Substitutions in a nanobody directed at an ArsR-family regulator

A binder for this site had to reconcile opposite charges and exposed nonpolar groups on a single surface. The target, an ArsR-family DNA-binding transcriptional regulator from Actinomycetes, presented arginines and a glutamate on its helices, a leucine and alanines close by, and phenylalanines on a neighbouring strand. Covering the nonpolar groups risked taking water from the charged ones without offering a partner in return.

The target sequence, possibly one domain of the protein, was: MADLQEVLRAVADPARRRVLELLRSGGASAGELSRATGLSPSALSYHLVKLKEAGLVREDKQGRFVFYHLNLTVLEDAAVWFAGFAGRGGDGHE

The starting design, a 113-residue nanobody, was: DVQLQASGGGSVQAGGSLRLSCVASQNISGIDNLGWYRQVPGSQRERVALIDGDEINYAGSVEGRFTISRDNAKNSIYLQMNNLKPEDSAVYYCRAVLDDIYWGQGTQVTVSS

Modelled complex:
């Protein structure tokens, strides 16, 4: 189970949020993410490691390509926590 | 901002062929990352074919049957789909990567047995 603290640390960085946004509609290769973010391959690799350690992305190697995908379960858990402040939790008792 | 218009979908018998086209709103000669993805209801979009500069990557399920190409003069990307199978039925999306990932609207491909 992903640690909310680690998730929050990972998403505090604007570059990592941008990576997550790019992955929202489907997976992308490291090269595609580097191009879309403008980050060098090494800077992107650093951020992908942080996202992977927080459980927010998973990787899939296909030959020389490495593809990244969102871990939707982890993101949904964090979203539920945030939604609790809006009074919309799963049961609606507020 | 890139707008992509996909077309060429339709219904075909198994073993048949279709050619999908995608026209971009801007010159694609400077775009190194172009591709086709597909989606069945209830699933995320999955990669079908990708151009990355000089490199081309196909999903294993379509390799040998599908061919991606580009025609920079027509601002177009194509997907030639041969020997179609029922499991190829999906909505197909073209995709371009620049400062964002840009998607076309889908075109439906339906393969009947």
């Amino acid at each position: 189970m992903a640690d909310l603290q680690e998730v929050l640390r990972a998403v505090a960085d604007p570059a990592r949020r941008r990576v997550l946004e790019l992955l929202r509609s489907g997976g992308a290769s490291a090269g595609e993410l580097s191009r879309a973010t403008g980050l060098s391959p090494s800077a992107l690799s650093y951020h992908l490691v942080k996202l992977k350690e927080a459980g927010l992305v998973r990787e899939d190697k296909q030959g020389r390509f490495v593809f990244y995908h969102l871990n939707l379960t982890v993101l949904e858990d964090a979203a539920v926590w945030f939604a609790g402040f809006a009074g919309r939790g799963g049961d609606g008792h507020e | 901002d890139v707008q992509l218009q996909a077309s060429g979908g339709g219904s075909v018998q198994a073993g048949g062929s279709l050619r999908l086209s995608c026209v971009a709103s801007q010159n694609i000669s400077g775009i190194d990352n172009l591709g086709w993805y597909r989606q069945v209801p209830g699933s995320q979009r999955e990669r079908v074919a990708l151009i990355d500069g000089d490199e081309i990557n196909y999903a294993g399920s379509v390799e040998g049957r599908f061919t991606i190409s580009r025609d920079n003069a027509k601002n177009s990307i194509y997907l030639q789909m041969n020997n179609l199978k029922p499991e190829d039925s999906a909505v197909y999306y073209c995709r371009a990567v620049l400062d964002d990932i840009y998607w076309g609207q889908g075109t439906q491909v339906t393969v009947s047995s």

Residues were numbered sequentially along each chain, without an antibody numbering scheme. Every structure, and every judgement that binding rose, fell or held, came from computation rather than measurement. At the outset, the binder's CDR1 faced target E32 and R35, its CDR2 lay over target R64, F65 and F67, and its CDR3 reached target R18, L22, E32, R35 and A36. Each step altered the running best, initially this starting design.

The first step made the substitution I101F in CDR3, where isoleucine had rested against target L22. The variant's predicted affinity for the target increased, and it became the running best. The phenylalanine kept L22 and also reached target A28, E32 and A36, while binder N33 gained a hydrogen bond to target E32. The broad ring probably covered a nonpolar patch that isoleucine had only partly occupied.

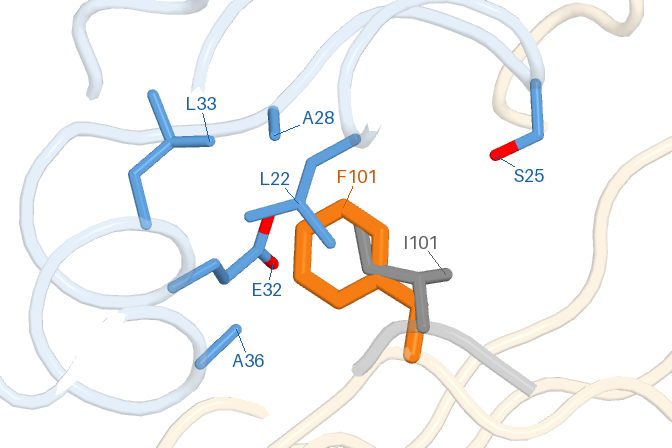
I101F is shown with the old side chain in gray, the new one in orange, and target residues including L22, A28, E32 and A36 in blue. Here and below, any dashes link polar atoms that lie close in one sampled model; the text follows the consensus of the predictions, so the two can differ.

Next came N33E in CDR1, replacing an asparagine that lay against target E32 and hydrogen-bonded to it. Versus the running best, the N33E variant was predicted to be the stronger binder, and it was carried forward. The glutamate still touched target E32 but now also met R35 in a salt bridge, and binder V97 gained contact with target A36. Pairing with the arginine apparently outweighed the lost hydrogen bond and the nearby negative charge.

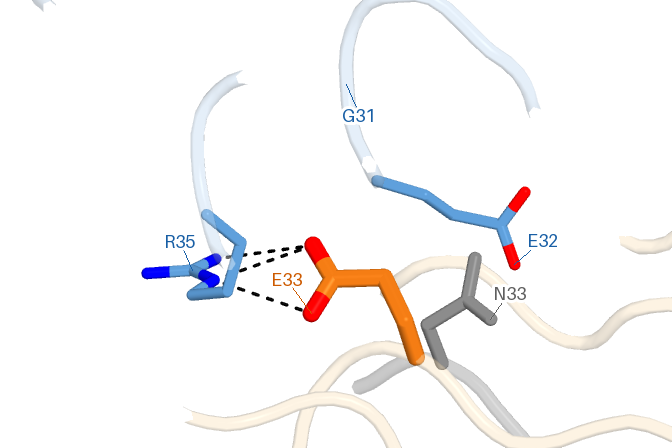
N33E is shown with target G31, E32 and R35.

The substitution L98I altered a CDR3 leucine that only grazed target R35 and A36. The computed verdict was little or no change in binding, and leucine was kept. Isoleucine skimmed the same residues, suggesting that side-chain branching mattered little at this edge of the interface.

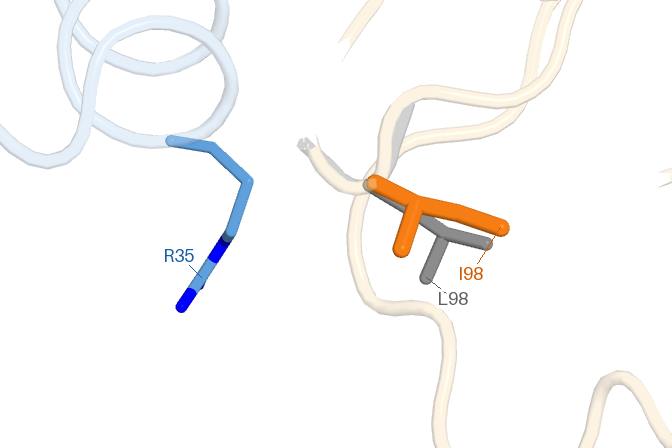
L98I is shown with target R35.

The following step combined E33D, L98Y, D99K and D100E. Binder E33 and D100 had formed salt bridges with target R35 and R18 respectively, the backbone of D99 had hydrogen-bonded to R18, and L98 was peripheral. As a variant of the running best, this was predicted to be a far weaker binder and was discarded. The salt bridges and backbone bond survived, although Y98 found no lasting contact and another salt bridge to R35 passed from binder D32 to D52. These contacts did not explain so large a loss, and no single substitution could be blamed.

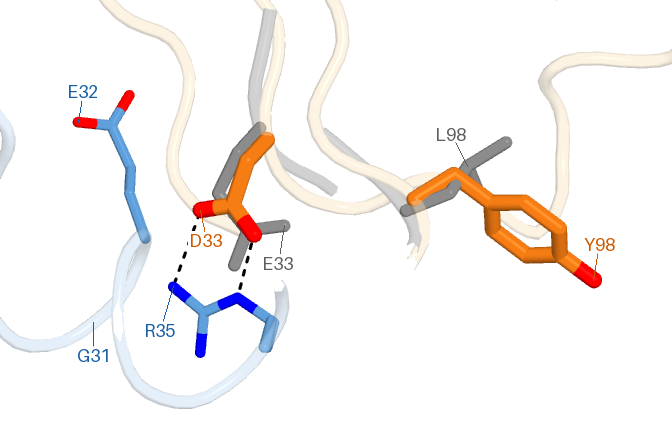
E33D and L98Y are shown with target G31, E32 and R35.

N57L and Y58K in CDR2 were then joined with L98Y and D100V in CDR3. Binder N57 had lain against target F65 and F67, Y58 had brushed Q62, L98 had grazed R35 and A36, and D100 had paired with R18. Predicted affinity decreased sharply, and the set was dropped. The complex could not be modelled reliably. Removing the polar partner of R18 may have contributed, but the effects could not be separated.

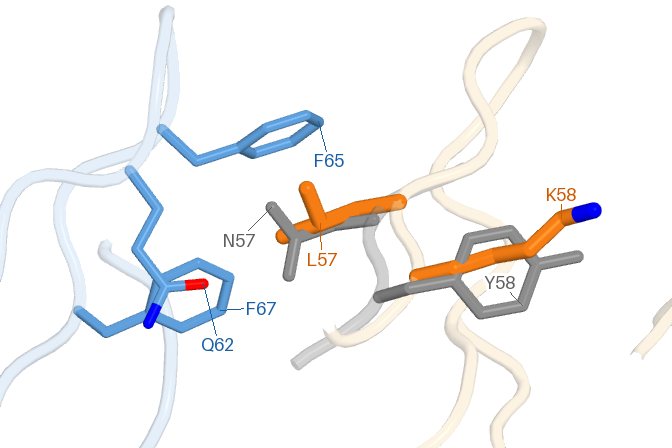
N57L and Y58K are shown with target Q62, F65 and F67.

V97F enlarged a CDR3 valine seated against target E32, R35 and A36. Versus the running best, the variant was predicted to be a much weaker binder, so valine stayed. No dependable binding arrangement emerged. A plausible inference was that the space against this helix fitted valine closely and could not admit a ring.

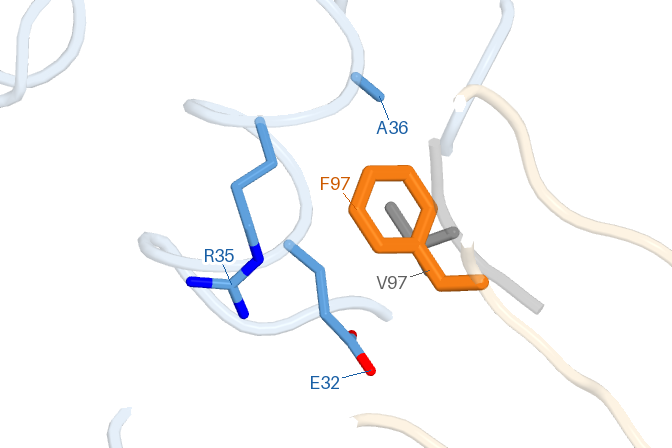
V97F is shown with target E32, R35 and A36.

Another step brought together E55Y, N57S, D100T and F101W. Binder E55 had paired with target R64 and touched F65, N57 had met F65 and F67, D100 had paired with R18, and F101 had covered the patch around L22. In short, binding was likely much worse, and none was adopted. The position of the binder became uncertain. Loss of salt bridges or crowding by tryptophan could have been responsible, but neither was tested separately here.

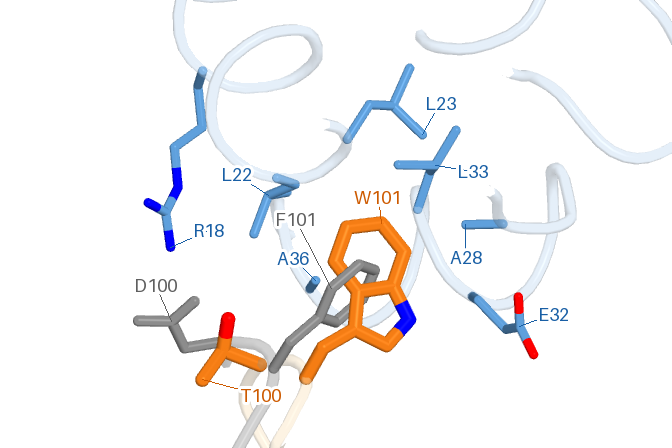
F101W and D100T are shown with target residues including R18, L22, A28, E32 and A36.

D52G removed a CDR2 side chain that had leaned on target F65. The resulting nanobody was predicted to be a far weaker binder than the running best and was set aside. Glycine made no persistent contact, binder L50 lost its contacts with target E32 and F65, and binder E33 no longer lay closely against R35. The spread of these losses suggested that the side chain helped to seat its neighbours, and that glycine may have loosened the loop.

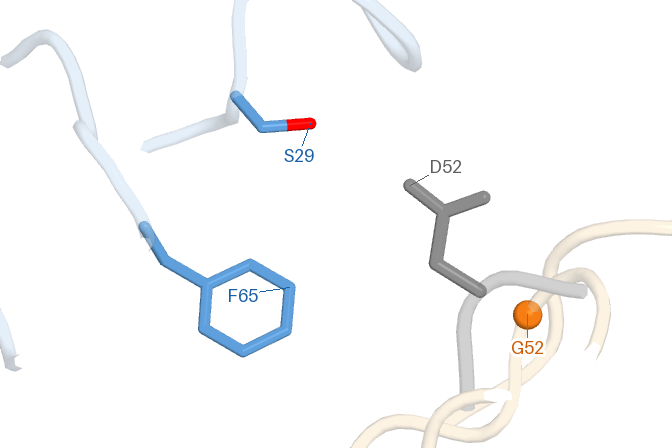
D52G is shown with target S29 and F65.

E55D, N57M, V97E and L98D were next introduced together. Binder E55 had engaged target R64 and F65, N57 had touched F65 and F67, V97 had sat against E32, R35 and A36, and L98 had skirted the last two. The variant's computed affinity fell steeply, and the running best stood. No trustworthy complex was obtained. A carboxylate at position 97, close to target E32, was one possible cause among several.

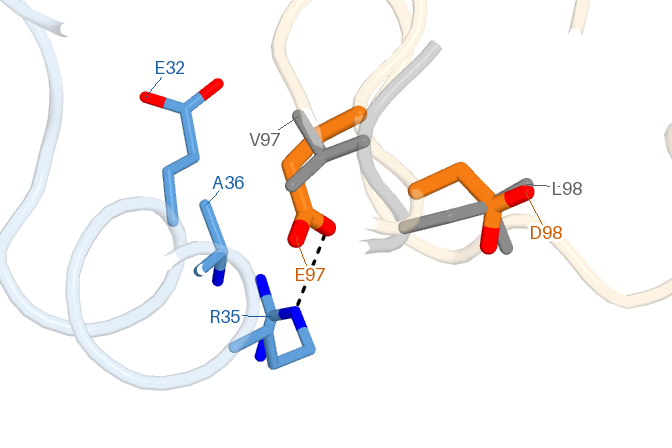
V97E and L98D are shown with target E32, R35 and A36.

F101P replaced the CDR3 ring that spanned target L22, A28, E32 and A36. Beside the running best, this variant was probably a much weaker binder, and phenylalanine was retained. The calculation gave no reliable placement. Proline offered less nonpolar reach than either phenylalanine or isoleucine and constrained the backbone, and both properties could have mattered.

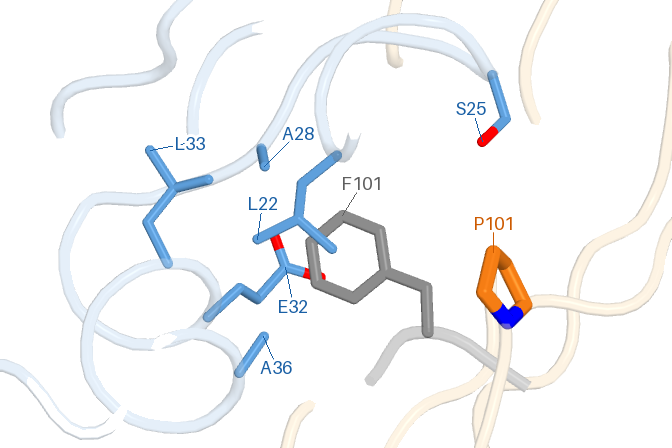
F101P is shown with target residues including L22, A28, E32 and A36.

D100I exchanged the CDR3 aspartate that formed a salt bridge with target R18. The predicted result was much worse binding, and the substitution was not kept. Isoleucine made only glancing contact with target R18 and L22. It apparently deprived the arginine of a polar partner while burying too little surface to compensate.

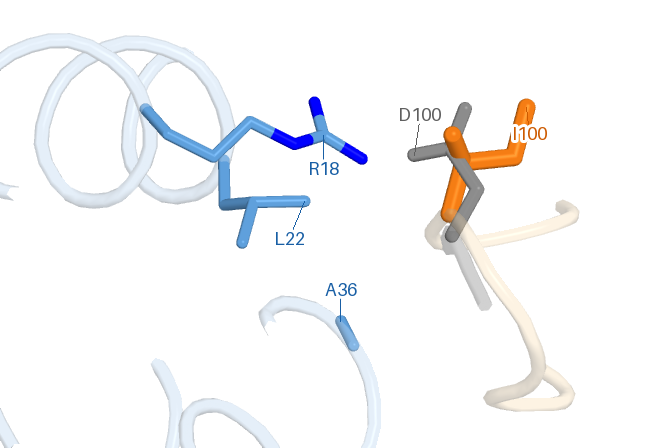
D100I is shown with target R18, L22 and A36.

L98W returned to the CDR3 leucine at the margin of target R35 and A36. As a variant of the running best, it was expected to be a weaker binder, and it was passed over. Tryptophan touched those residues just as lightly, so the contacts did not account for the decline. Its bulk may have burdened the loop without adding useful interface.

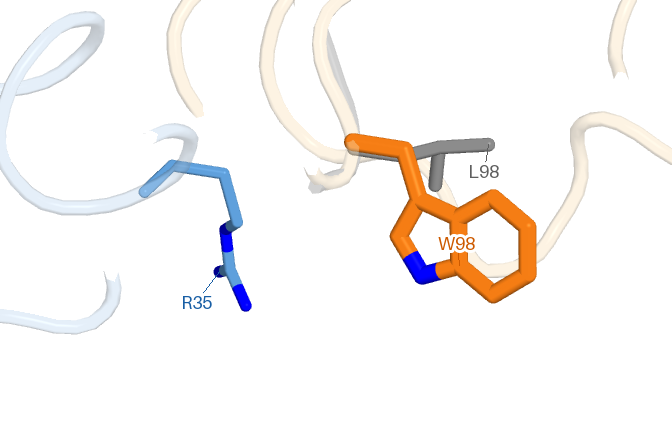
L98W is shown with target R35.

L50R placed a charge in CDR2, where leucine had contacted target E32, F65 and F67. Predicted affinity decreased, and leucine remained. The arginine formed a salt bridge with target E32 and kept F67, and binder F101 gained target L33. However, position 50 lost F65, while binder D52, N57 and V97 lost target F65, F67 and A36 respectively. The new charge pair seemingly did not repay the disturbed packing.

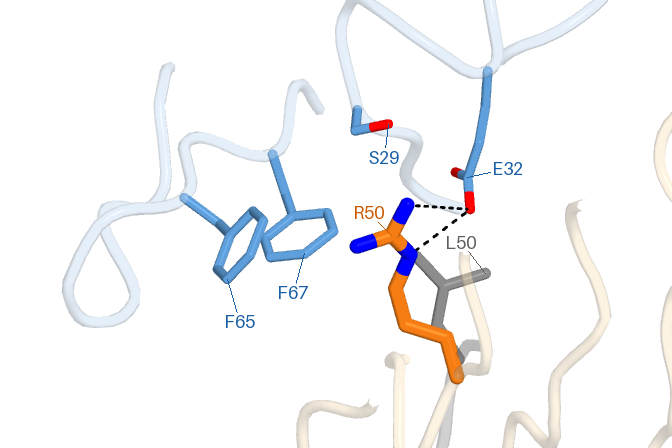
L50R is shown with target S29, E32, F65 and F67.

The next step combined D32E in CDR1, D52E in CDR2, and L98A and D100T in CDR3. Binder D32 and D100 had formed salt bridges with target R35 and R18 respectively, D52 had touched F65, and L98 had grazed R35 and A36. Versus the running best, this variant was predicted to be the stronger binder, and all four substitutions were carried forward. The binder's new E32 lay against R35 without a salt bridge, E52 kept F65 and added a hydrogen bond to target S29, A98 remained peripheral, and T100 hydrogen-bonded to R18. The gain could not be assigned to any one of them. Set against D100I, however, it suggested that R18 needed a polar partner but not necessarily a charged one, and that D100T alone was unlikely to explain the earlier loss in which it had featured.

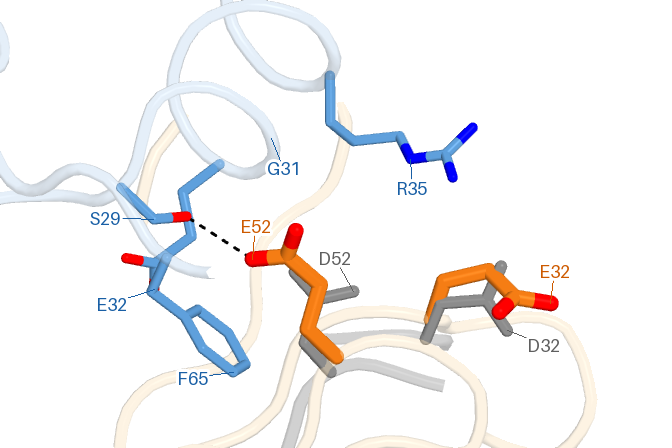
D52E and D32E are shown with target S29, G31, E32, R35 and F65.

E52Y then replaced the CDR2 glutamate that bonded to target S29 and touched F65. The computed verdict was much worse binding, and glutamate was kept. Tyrosine lay against target S29, E32 and F65 and hydrogen-bonded to the first two, while binder R45 and F101 gained target S25 and L33 respectively. Yet binder L50 lost F65, N57 lost F67, and the hydrogen bond from framework Y37 moved from target E32 to the backbone of G27. The ring probably made its own contacts by displacing its neighbours from the aromatic strand.

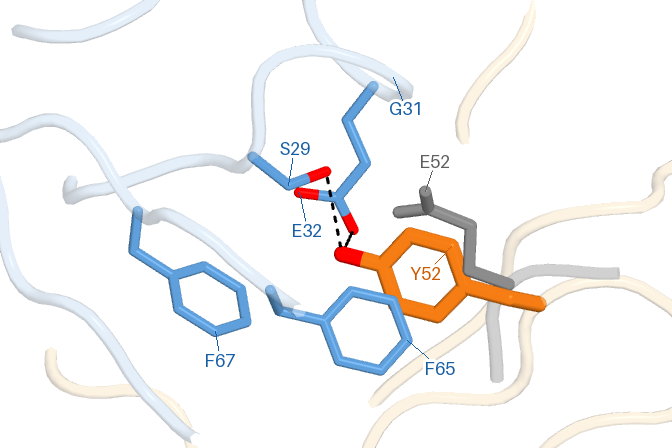
E52Y is shown with target S29, G31, E32, F65 and F67.

V97P altered the CDR3 valine lodged against target E32, R35 and A36. This variant was predicted to be a far weaker binder than the running best and was rejected. No credible bound arrangement was found. Since proline is close to valine in size, this result and V97F together suggested that backbone geometry mattered here as well as volume.

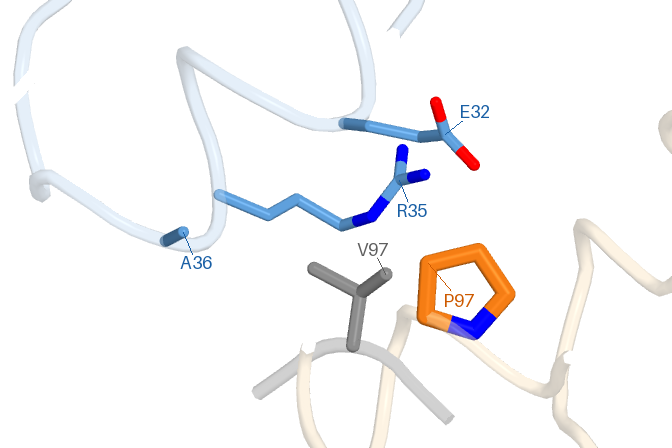
V97P is shown with target E32, R35 and A36.

N57L was tested alone, replacing the CDR2 asparagine that rested on target F65 and F67. The variant's modelled affinity decreased, and asparagine was retained. Leucine touched both rings, but binder Y37 lost its hydrogen bond to target E32, and binder E52 came close to that same negative charge. A small shift in seating may have cost more than the added hydrophobicity returned.

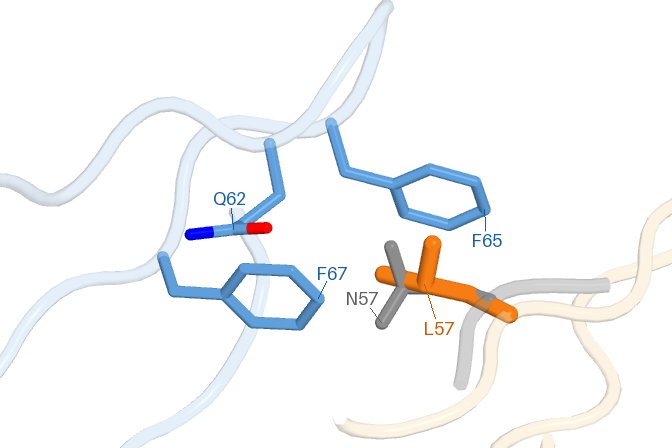
N57L is shown with target Q62, F65 and F67.

The best design overall carried D32E, N33E, D52E, L98A, D100T and I101F. It was predicted to bind far better than the starting design, and its interface was modelled with confidence.

Its sequence was: DVQLQASGGGSVQAGGSLRLSCVASQNISGIEELGWYRQVPGSQRERVALIEGDEINYAGSVEGRFTISRDNAKNSIYLQMNNLKPEDSAVYYCRAVADTFYWGQGTQVTVSS

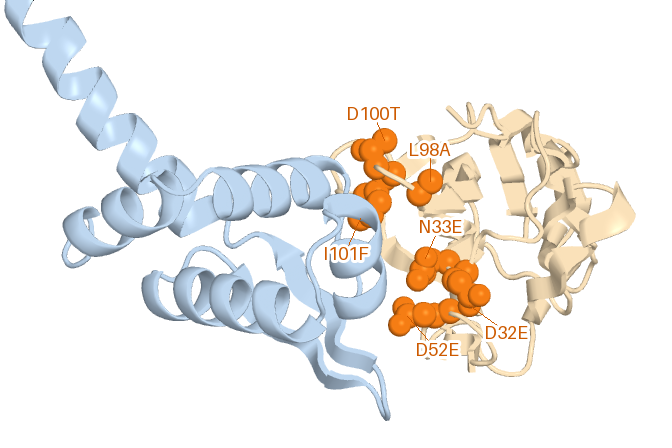
The final complex is shown with the target in pale blue, the binder in pale orange, and side chains that differ from the start as orange spheres.

On the target's helices, the predictions favoured binder phenylalanine at position 101 over the patch around L22 and A36, a compact valine at 97, glutamate at 33 to pair with R35, and a polar residue at 100 to meet R18. Position 98 was peripheral and accepted modest aliphatic side chains. Around target F65 and F67, they favoured binder L50 and N57, with a medium-sized acidic residue at 52. The best design also retained salt bridges from binder E55 to target R64 and from binder R95 to target E32, along with framework contacts from Y37, Q44, R47 and W103, though none of these was tested in isolation. The predictions argued against proline at 97 or 101, large rings at 52, 97 or 98, glycine at 52, arginine at 50, and hydrophobic replacements at 57 or 100. Added contacts tended to be favoured only when the neighbouring packing survived.